# Designing a nanobody against a Halothiobacillus SirA family protein

The target is a SirA family protein from Halothiobacillus.

Target sequence: MEVIDARGLRCPMPLLRARRFLSTIAPGEVVQIWATDLGAPADFEAYCAQTGHELIGVEREAAAPEFFKITLAKCS

Starting nanobody, numbered sequentially along the chain: QVQLQESGGGLVQAGGSLRLSCAASGSDTSNDAMGWYRQAPGKQREFVAISYLGRTDYAGSVKGRFTISRDNAKNTVYLQMNSLEPEDTAVYYCNVDTDTPDYWGQGTQVTVSA

This is the structural model for those sequences.
């Protein structure tokens, strides 16, 4: 599983990073985005609904600072 | 291929307003990030504003004064610049991020006089 570190980036930059990476992988493959922007979970939910990618889950990681781990799979 | 054409630049007094336009041709850009950057003489190109999937962001120095908007039917992005200051003087560039290389316009000059 590949990780895209988008911590410190503001909306919509985490989405752009994810989109660019998703263009390089095969359908069904999984990627995880790390983001600190509080709006990122909602952004990725909408992004997956619009694109057909599967939003597998959102986890909050206890670190300094805390961040989201947003996991999704590329649609077929 | 995407071609970008900026317009709307010019000379304006401090406190004034300008509206920049960037028309894209060659393909539909509705699902691409479109944005504005600027470069003042002797400085590096800096981020101004971006729009992607209904979300926007701005550089801190322009937030509250500049507004980015899009008309997807015309394949065009706009930058409304209000309360202009001499420090906003720069060449303004339109950008489209399409996954394979960024496309840039040739730029439009904005000059704000005291």
């Amino acid at each position: 599983m590949e990780v895209i570190d988008a911590r410190g980036l503001r909306c919509p930059m985490p989405l752009l990073r994810a989109r660019r990476f998703l263009s390089t992988i095969a359908p069904g493959e999984v990627v995880q985005i790390w983001a600190t922007d509080l709006g990122a979970p909602a952004d990725f939910e909408a992004y997956c609904a619009q694109t057909g990618h599967e939003l597998i889950g959102v986890e909050r990681e206890a670190a300094a600072p805390e961040f989201f781990k947003i996991t999704l799979a590329k649609c077929s | 291929q995407v071609q970008l054409q900026e317009s709307g630049g010019g000379l304006v007094q401090a406190g004034g307003s300008l509206r920049l336009s960037c028309a894209a041709s060659g393909s539909d850009t509705s699902n691409d990030a479109m944005g504005w950057y600027r470069q003042a003489p002797g400085k590096q190109r800096e981020f101004v504003a971006i729009s992607y999937l209904g979300r926007t962001d701005y550089a801190g120095s322009v937030k509250g004064r500049f507004t980015i908007s899009r008309d997807n039917a015309k394949n065009t992005v706009y930058l409304q610049m209000n309360s202009l200051e001499p420090e906003d003087t720069a060449v303004y560039y339109c950008n489209v991020d399409t996954d394979t290389p960024d496309y840039w316009g040739q730029g439009t000059q904005v000059t704000v006089s005291a």

All structures and binding effects described here are computed, and none has been measured.

## Across the three CDR loops

Round 1. The binder's Asp97 and Asp102 lie in CDR3, with contacts unknown because the starting design cannot be placed reliably on the target. Is D97V+D102Y a better binder than that design?

Result: No, it is predicted to be poorer. Two negative charges are gone, but the variant's placement is also uncertain, so contacts offer no explanation.

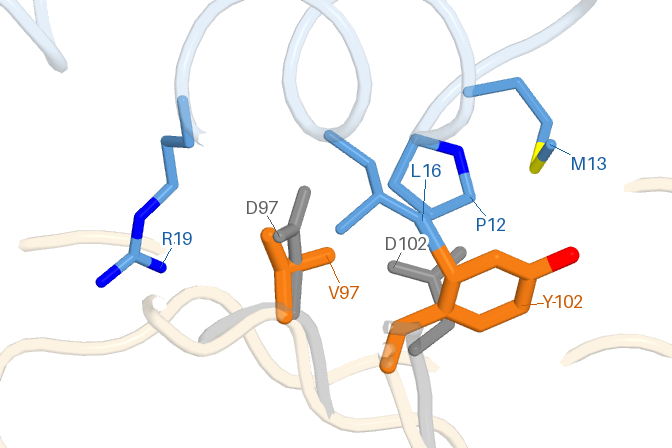
D97V+D102Y with the old binder overlaid on the new pose, showing old side chains in gray, new ones in orange, and target Pro12, Met13, Leu16 and Arg19 in blue. In every panel, a dashed line is a polar contact in that particular model; only those that persist from model to model count as bonds in the text.

Round 2. The binder's Ala33, in CDR1, has no established contacts. What is the likely effect of A33V?

Result: Likely a loss in binding. Valine adds branched bulk close to the backbone, though without a dependable model of the complex, crowding is only a guess.

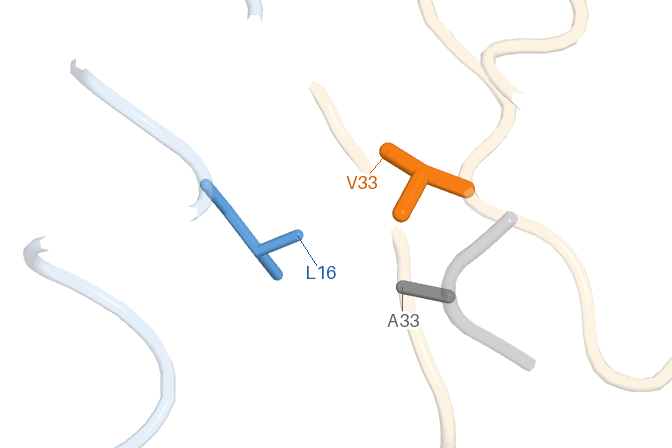
A33V, shown with target Leu16.

Round 3. The partners of the binder's Arg55, in CDR2, are also unknown. Does R55I show enhanced affinity over the current lead, still the starting design?

Result: No, predicted affinity is diminished. A long, positive side chain becomes a shorter, oily one, and the binding position remains unresolved.

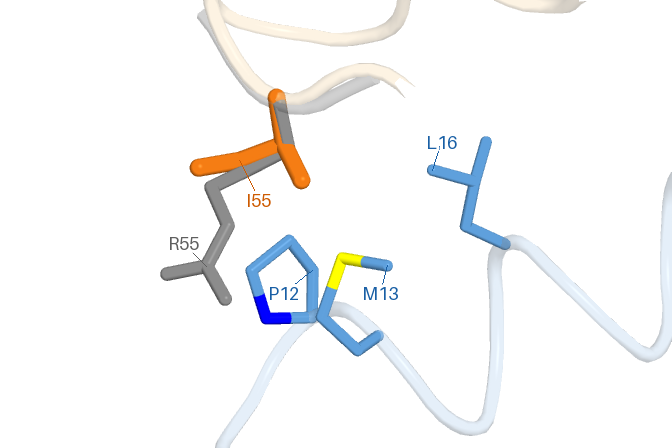
R55I with the old binder overlaid on the new pose, beside target Pro12, Met13 and Leu16.

Round 4. D32E+L53H+D97V changes the binder's CDR1, CDR2 and CDR3 respectively, at sites with no known contacts. True or false: this variant binds less tightly than the current lead.

Result: True, it is predicted to bind less tightly. No reliable placement emerges. D97V has now appeared in two weaker variants, but never alone, so it cannot be singled out.

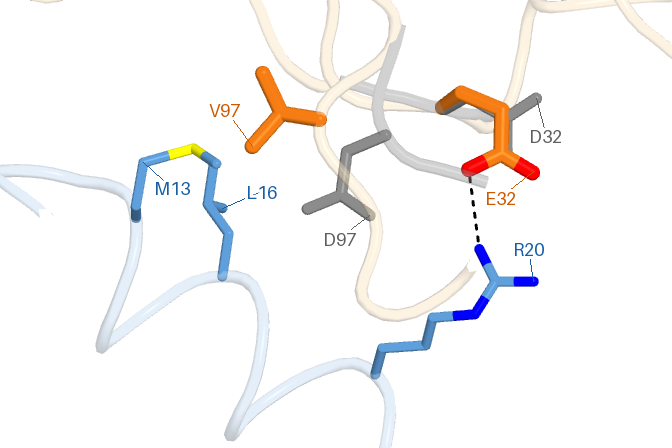
D32E and D97V with the old binder overlaid on the new pose, beside target Met13, Leu16 and Arg20.

Round 5. The binder's Tyr52, in CDR2, has no assigned partners. Does Y52W hurt binding?

Result: Yes, modelled binding suffers. Tryptophan's larger ring system may be harder to accommodate, but the geometry is too uncertain to tell.

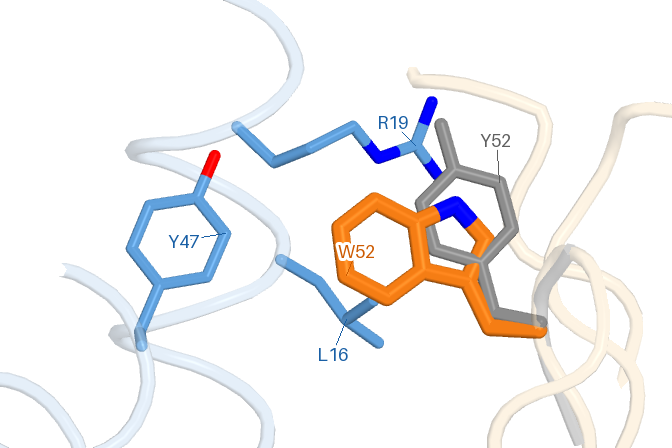
Y52W with the old binder overlaid on the new pose, beside target Leu16, Arg19 and Tyr47.

Round 6. Y52F+R55K removes a hydroxyl and exchanges one positive side chain for another, both at CDR2 sites whose contacts are so far unknown. Is binding impaired?

Result: Not at all; predicted binding is enhanced, and this variant becomes the current lead. The binder now has a credible position on the target. Its Phe52 rests against the target's Pro12, Leu15, Leu16 and Arg19, a largely nonpolar surface that should suit a plain aromatic ring. Its Lys55 lies along the target's Cys11, Pro12 and Asp43, forming a salt bridge with that aspartate. This round cannot divide the credit between the two mutations.

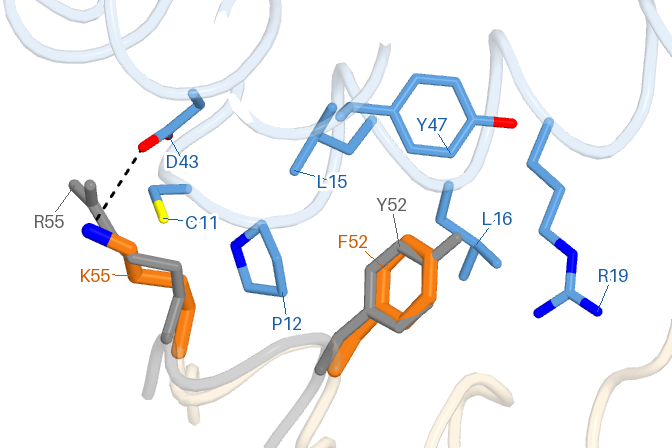
Y52F+R55K among target Cys11, Pro12, Leu15, Leu16, Arg19, Asp43 and Tyr47.

## The target's Arg10 loop and Arg19–Arg20 helix

Round 7. In CDR3, the binder's Asp99 forms a salt bridge with the target's Arg19 and touches its Ser23. Is D99E a better binder than the current lead?

Result: No, they are predicted to be on par, and the lead stays. Glu99 touches both target residues but lacks the salt bridge, suggesting that this charge pair is dispensable or offset by the new contact.

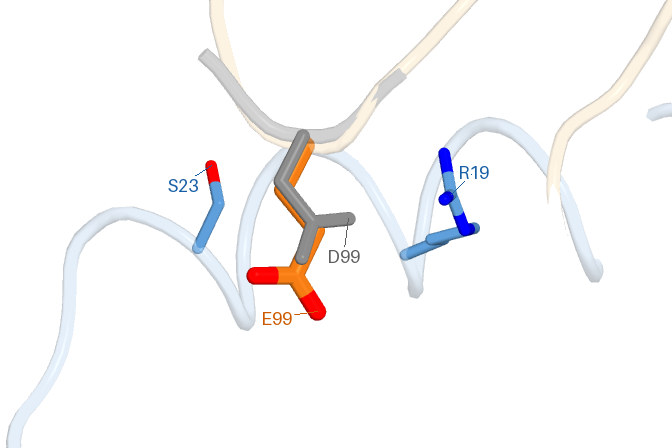
D99E beside target Arg19 and Ser23.

Round 8. The binder's Asp32 pairs with the charge of the target's Arg19. In CDR2, its Asp57 makes a salt bridge with the target's Arg10, and its Tyr58 makes a backbone hydrogen bond with the same arginine. What is the likely effect of D32Q+D57S+Y58R?

Result: Likely a loss in binding, and the placement becomes uncertain again. Removing two acids and adding an arginine plausibly works against this positively charged surface, although no single mutation can be blamed.

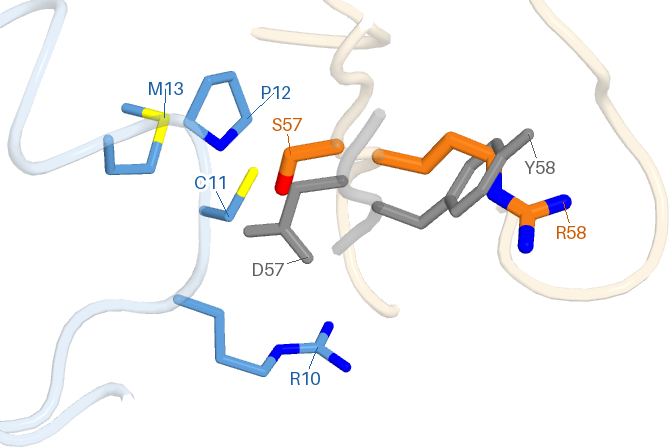
D57S and Y58R beside target Arg10, Cys11, Pro12 and Met13.

Round 9. Binder Asp57 pairs with target Arg10, while binder Asp97 has a salt bridge to target Arg20 and a backbone hydrogen bond with target Arg19. Does D57N+D97Y show enhanced affinity?

Result: No, predicted affinity is greatly diminished, and the binder has no dependable position. Neither new residue is negative, so the likely cost is the loss of charge pairing at both ends of the site. Tyrosine's bulk may contribute too.

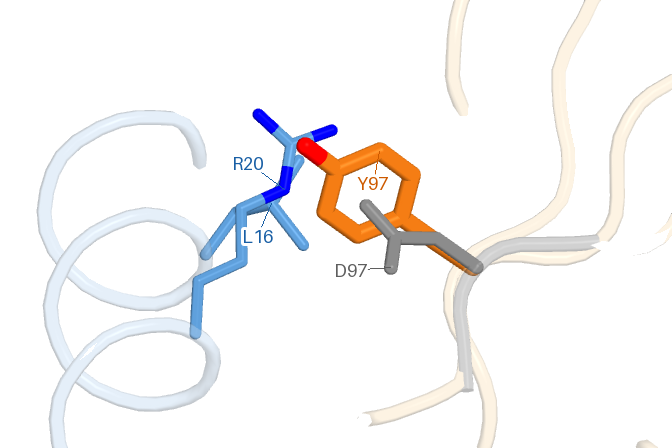
D97Y overlaid on the earlier design's pose, beside target Leu16 and Arg20.

Round 10. The binder's Pro101, in CDR3, makes no consistent contact with the target. True or false: P101E binds less tightly than the current lead.

Result: False; predicted binding is roughly equal, and the mutation is not kept. Glu101 only grazes target Arg20. Binder Thr98 gains a backbone hydrogen bond with that arginine, and binder Lys63 no longer sits near the like charge of target Arg10. However, binder Asp99 trades its salt bridge with target Arg19 for simple contact, so the changes may cancel.

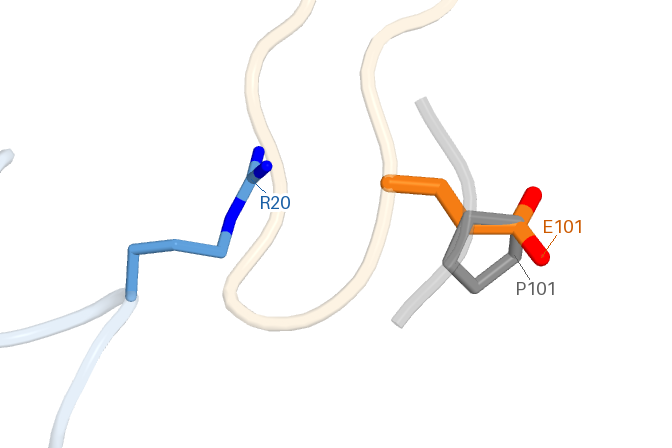
P101E beside target Arg20.

Round 11. Binder Lys55 touches target Cys11 and Pro12 and pairs with target Asp43, while binder Asp57 and Tyr58 hold target Arg10. Does K55P+D57T+Y58L hurt binding?

Result: Yes, modelled binding suffers badly, and the complex is no longer well defined. The new side chains cannot make these salt bridges, and proline may distort CDR2. Either could account for the drop.

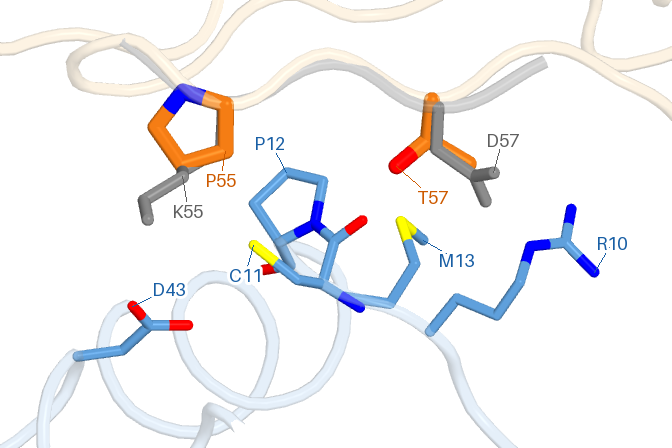
K55P and D57T overlaid on the earlier design's pose, beside target Arg10, Cys11, Pro12, Met13 and Asp43.

Round 12. The binder's Thr29, in CDR1, and Pro101 have no lasting contacts, while its Asp99 pairs with target Arg19 and touches target Ser23. Is binding impaired by T29V+D99E+P101E?

Result: Not at all; predicted binding is enhanced, and all three mutations enter the current lead. Glu99 lies against target Arg19 without the salt bridge and makes backbone hydrogen bonds with target Arg20 and Ser23. Binder Glu101 and Thr98 also form backbone hydrogen bonds with Arg20, and binder Lys63 is no longer close to target Arg10.

Each glutamate was neutral alone, so together they may seat CDR3 better against the helix. Val29 makes no consistent contact, but an indirect contribution cannot be excluded.

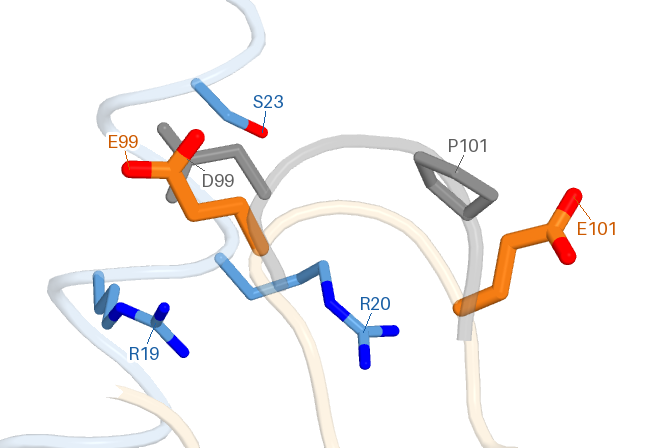
D99E and P101E beside target Arg19, Arg20 and Ser23.

## The nonpolar patch around target Leu16 and its charged rim

Round 13. Binder Phe52 sits against the target's Pro12, Leu15, Leu16 and Arg19. Is F52Y, which restores the original tyrosine, a better binder than the current lead?

Result: No, it is predicted to be poorer. Tyr52 touches the same residues, and binder Phe47 even gains contact with target Met13, so the contacts alone do not explain the loss. The hydroxyl may be costly to bury on this oily patch. This round isolates a preference for phenylalanine over tyrosine.

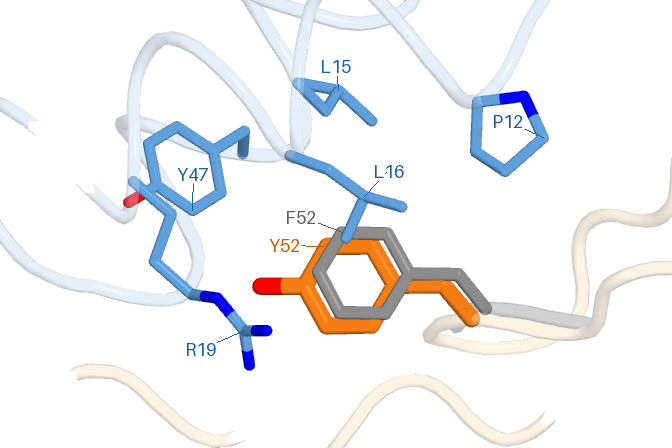
F52Y among target Pro12, Leu15, Leu16, Arg19 and Tyr47.

Round 14. Binder Glu101 shares a backbone hydrogen bond with target Arg20. What is the likely effect of E101T?

Result: Likely no real change, so Glu101 stays. Thr101 merely brushes Arg20, which suggests that neither the hydrogen bond nor a negative charge is essential at this position.

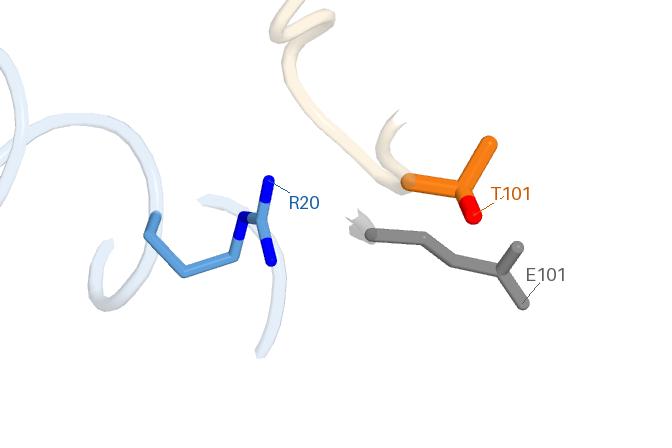
E101T beside target Arg20.

Round 15. Binder Phe52 covers the nonpolar patch, Tyr58 has its backbone hydrogen bond with target Arg10, and Glu99 engages target Arg19, Arg20 and Ser23. Does F52W+Y58D+E99W show enhanced affinity?

Result: No, predicted affinity is sharply diminished, and the binder cannot be placed with confidence. Oversized rings are a plausible cause, consistent with Y52W in round 5, but any of the three mutations could be responsible.

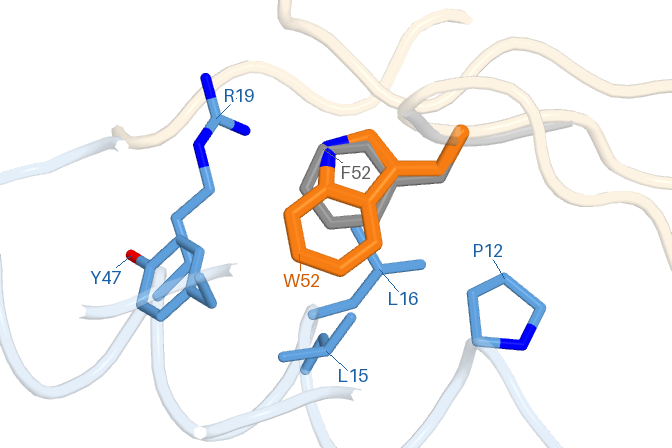
F52W overlaid on the earlier design's pose, beside target Pro12, Leu15, Leu16, Arg19 and Tyr47.

Round 16. In the current lead, the binder's Ala33 presses against the target's Leu16. True or false: A33G binds less tightly.

Result: False; it is predicted to bind far more tightly and becomes the current lead. Gly33 hardly touches Leu16, but binder Ile50 now makes contact with that leucine. Removing the methyl group probably lets Leu16 settle against a larger nonpolar partner. That reading also fits the loss with bulkier valine in round 2.

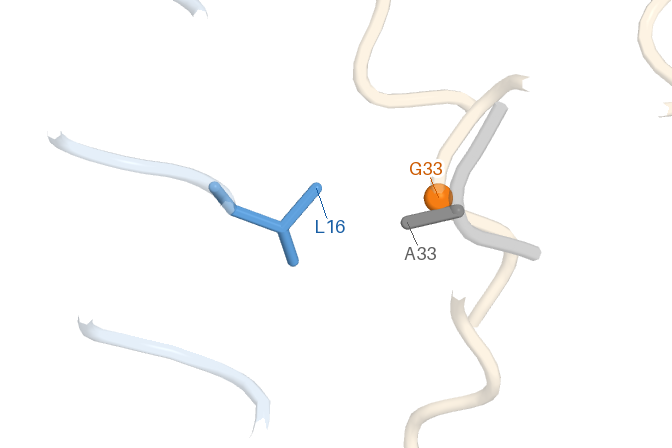
A33G beside target Leu16.

## What this target wants from a binder

The best design overall carries T29V+A33G+Y52F+R55K+D99E+P101E. It is predicted to bind far better than the starting nanobody, with a confidently modelled interface.

Its sequence is: QVQLQESGGGLVQAGGSLRLSCAASGSDVSNDGMGWYRQAPGKQREFVAISFLGKTDYAGSVKGRFTISRDNAKNTVYLQMNSLEPEDTAVYYCNVDTETEDYWGQGTQVTVSA

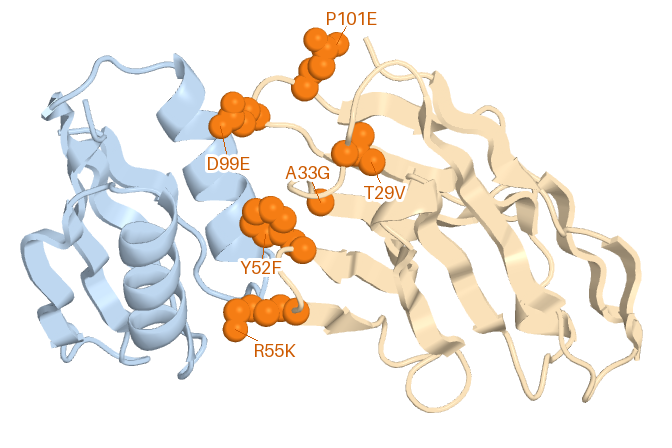
The whole final complex, with the target in pale blue, the binder in pale orange and side chains that differ from the start as orange spheres.

The predictions favor a nonpolar center with room for the target's Leu16. Binder Phe52 covers target Pro12, Leu15, Leu16 and Arg19, while binder Ile50 meets target Pro12, Met13 and Leu16, and binder Leu53 rests on target Tyr47. The clearest single-mutation evidence supports glycine at binder position 33 and phenylalanine at 52.

Around that center, they favor complementary charges. Binder Asp57 pairs with target Arg10, Asp32 with target Arg19, and Asp97 and Asp102 with target Arg20. Binder Lys55 supplies the positive partner for target Asp43. Support for these positions comes from modelled contacts and combined mutations, so their individual worth is less certain.

Backbone hydrogen bonds complete the interface, linking binder Tyr58 to target Arg10, binder Asn31 and Asp97 to target Arg19, and binder Thr98, Glu99 and Glu101 to target Arg20. Positions 99 and 101 appear more forgiving: the first accepts either acid, and the second tolerates threonine.

The predictions argue against bulk at binder position 33, a hydroxyl or larger ring at 52, loss of the positive charge at 55, and combinations that strip away the aspartates facing the target's arginines.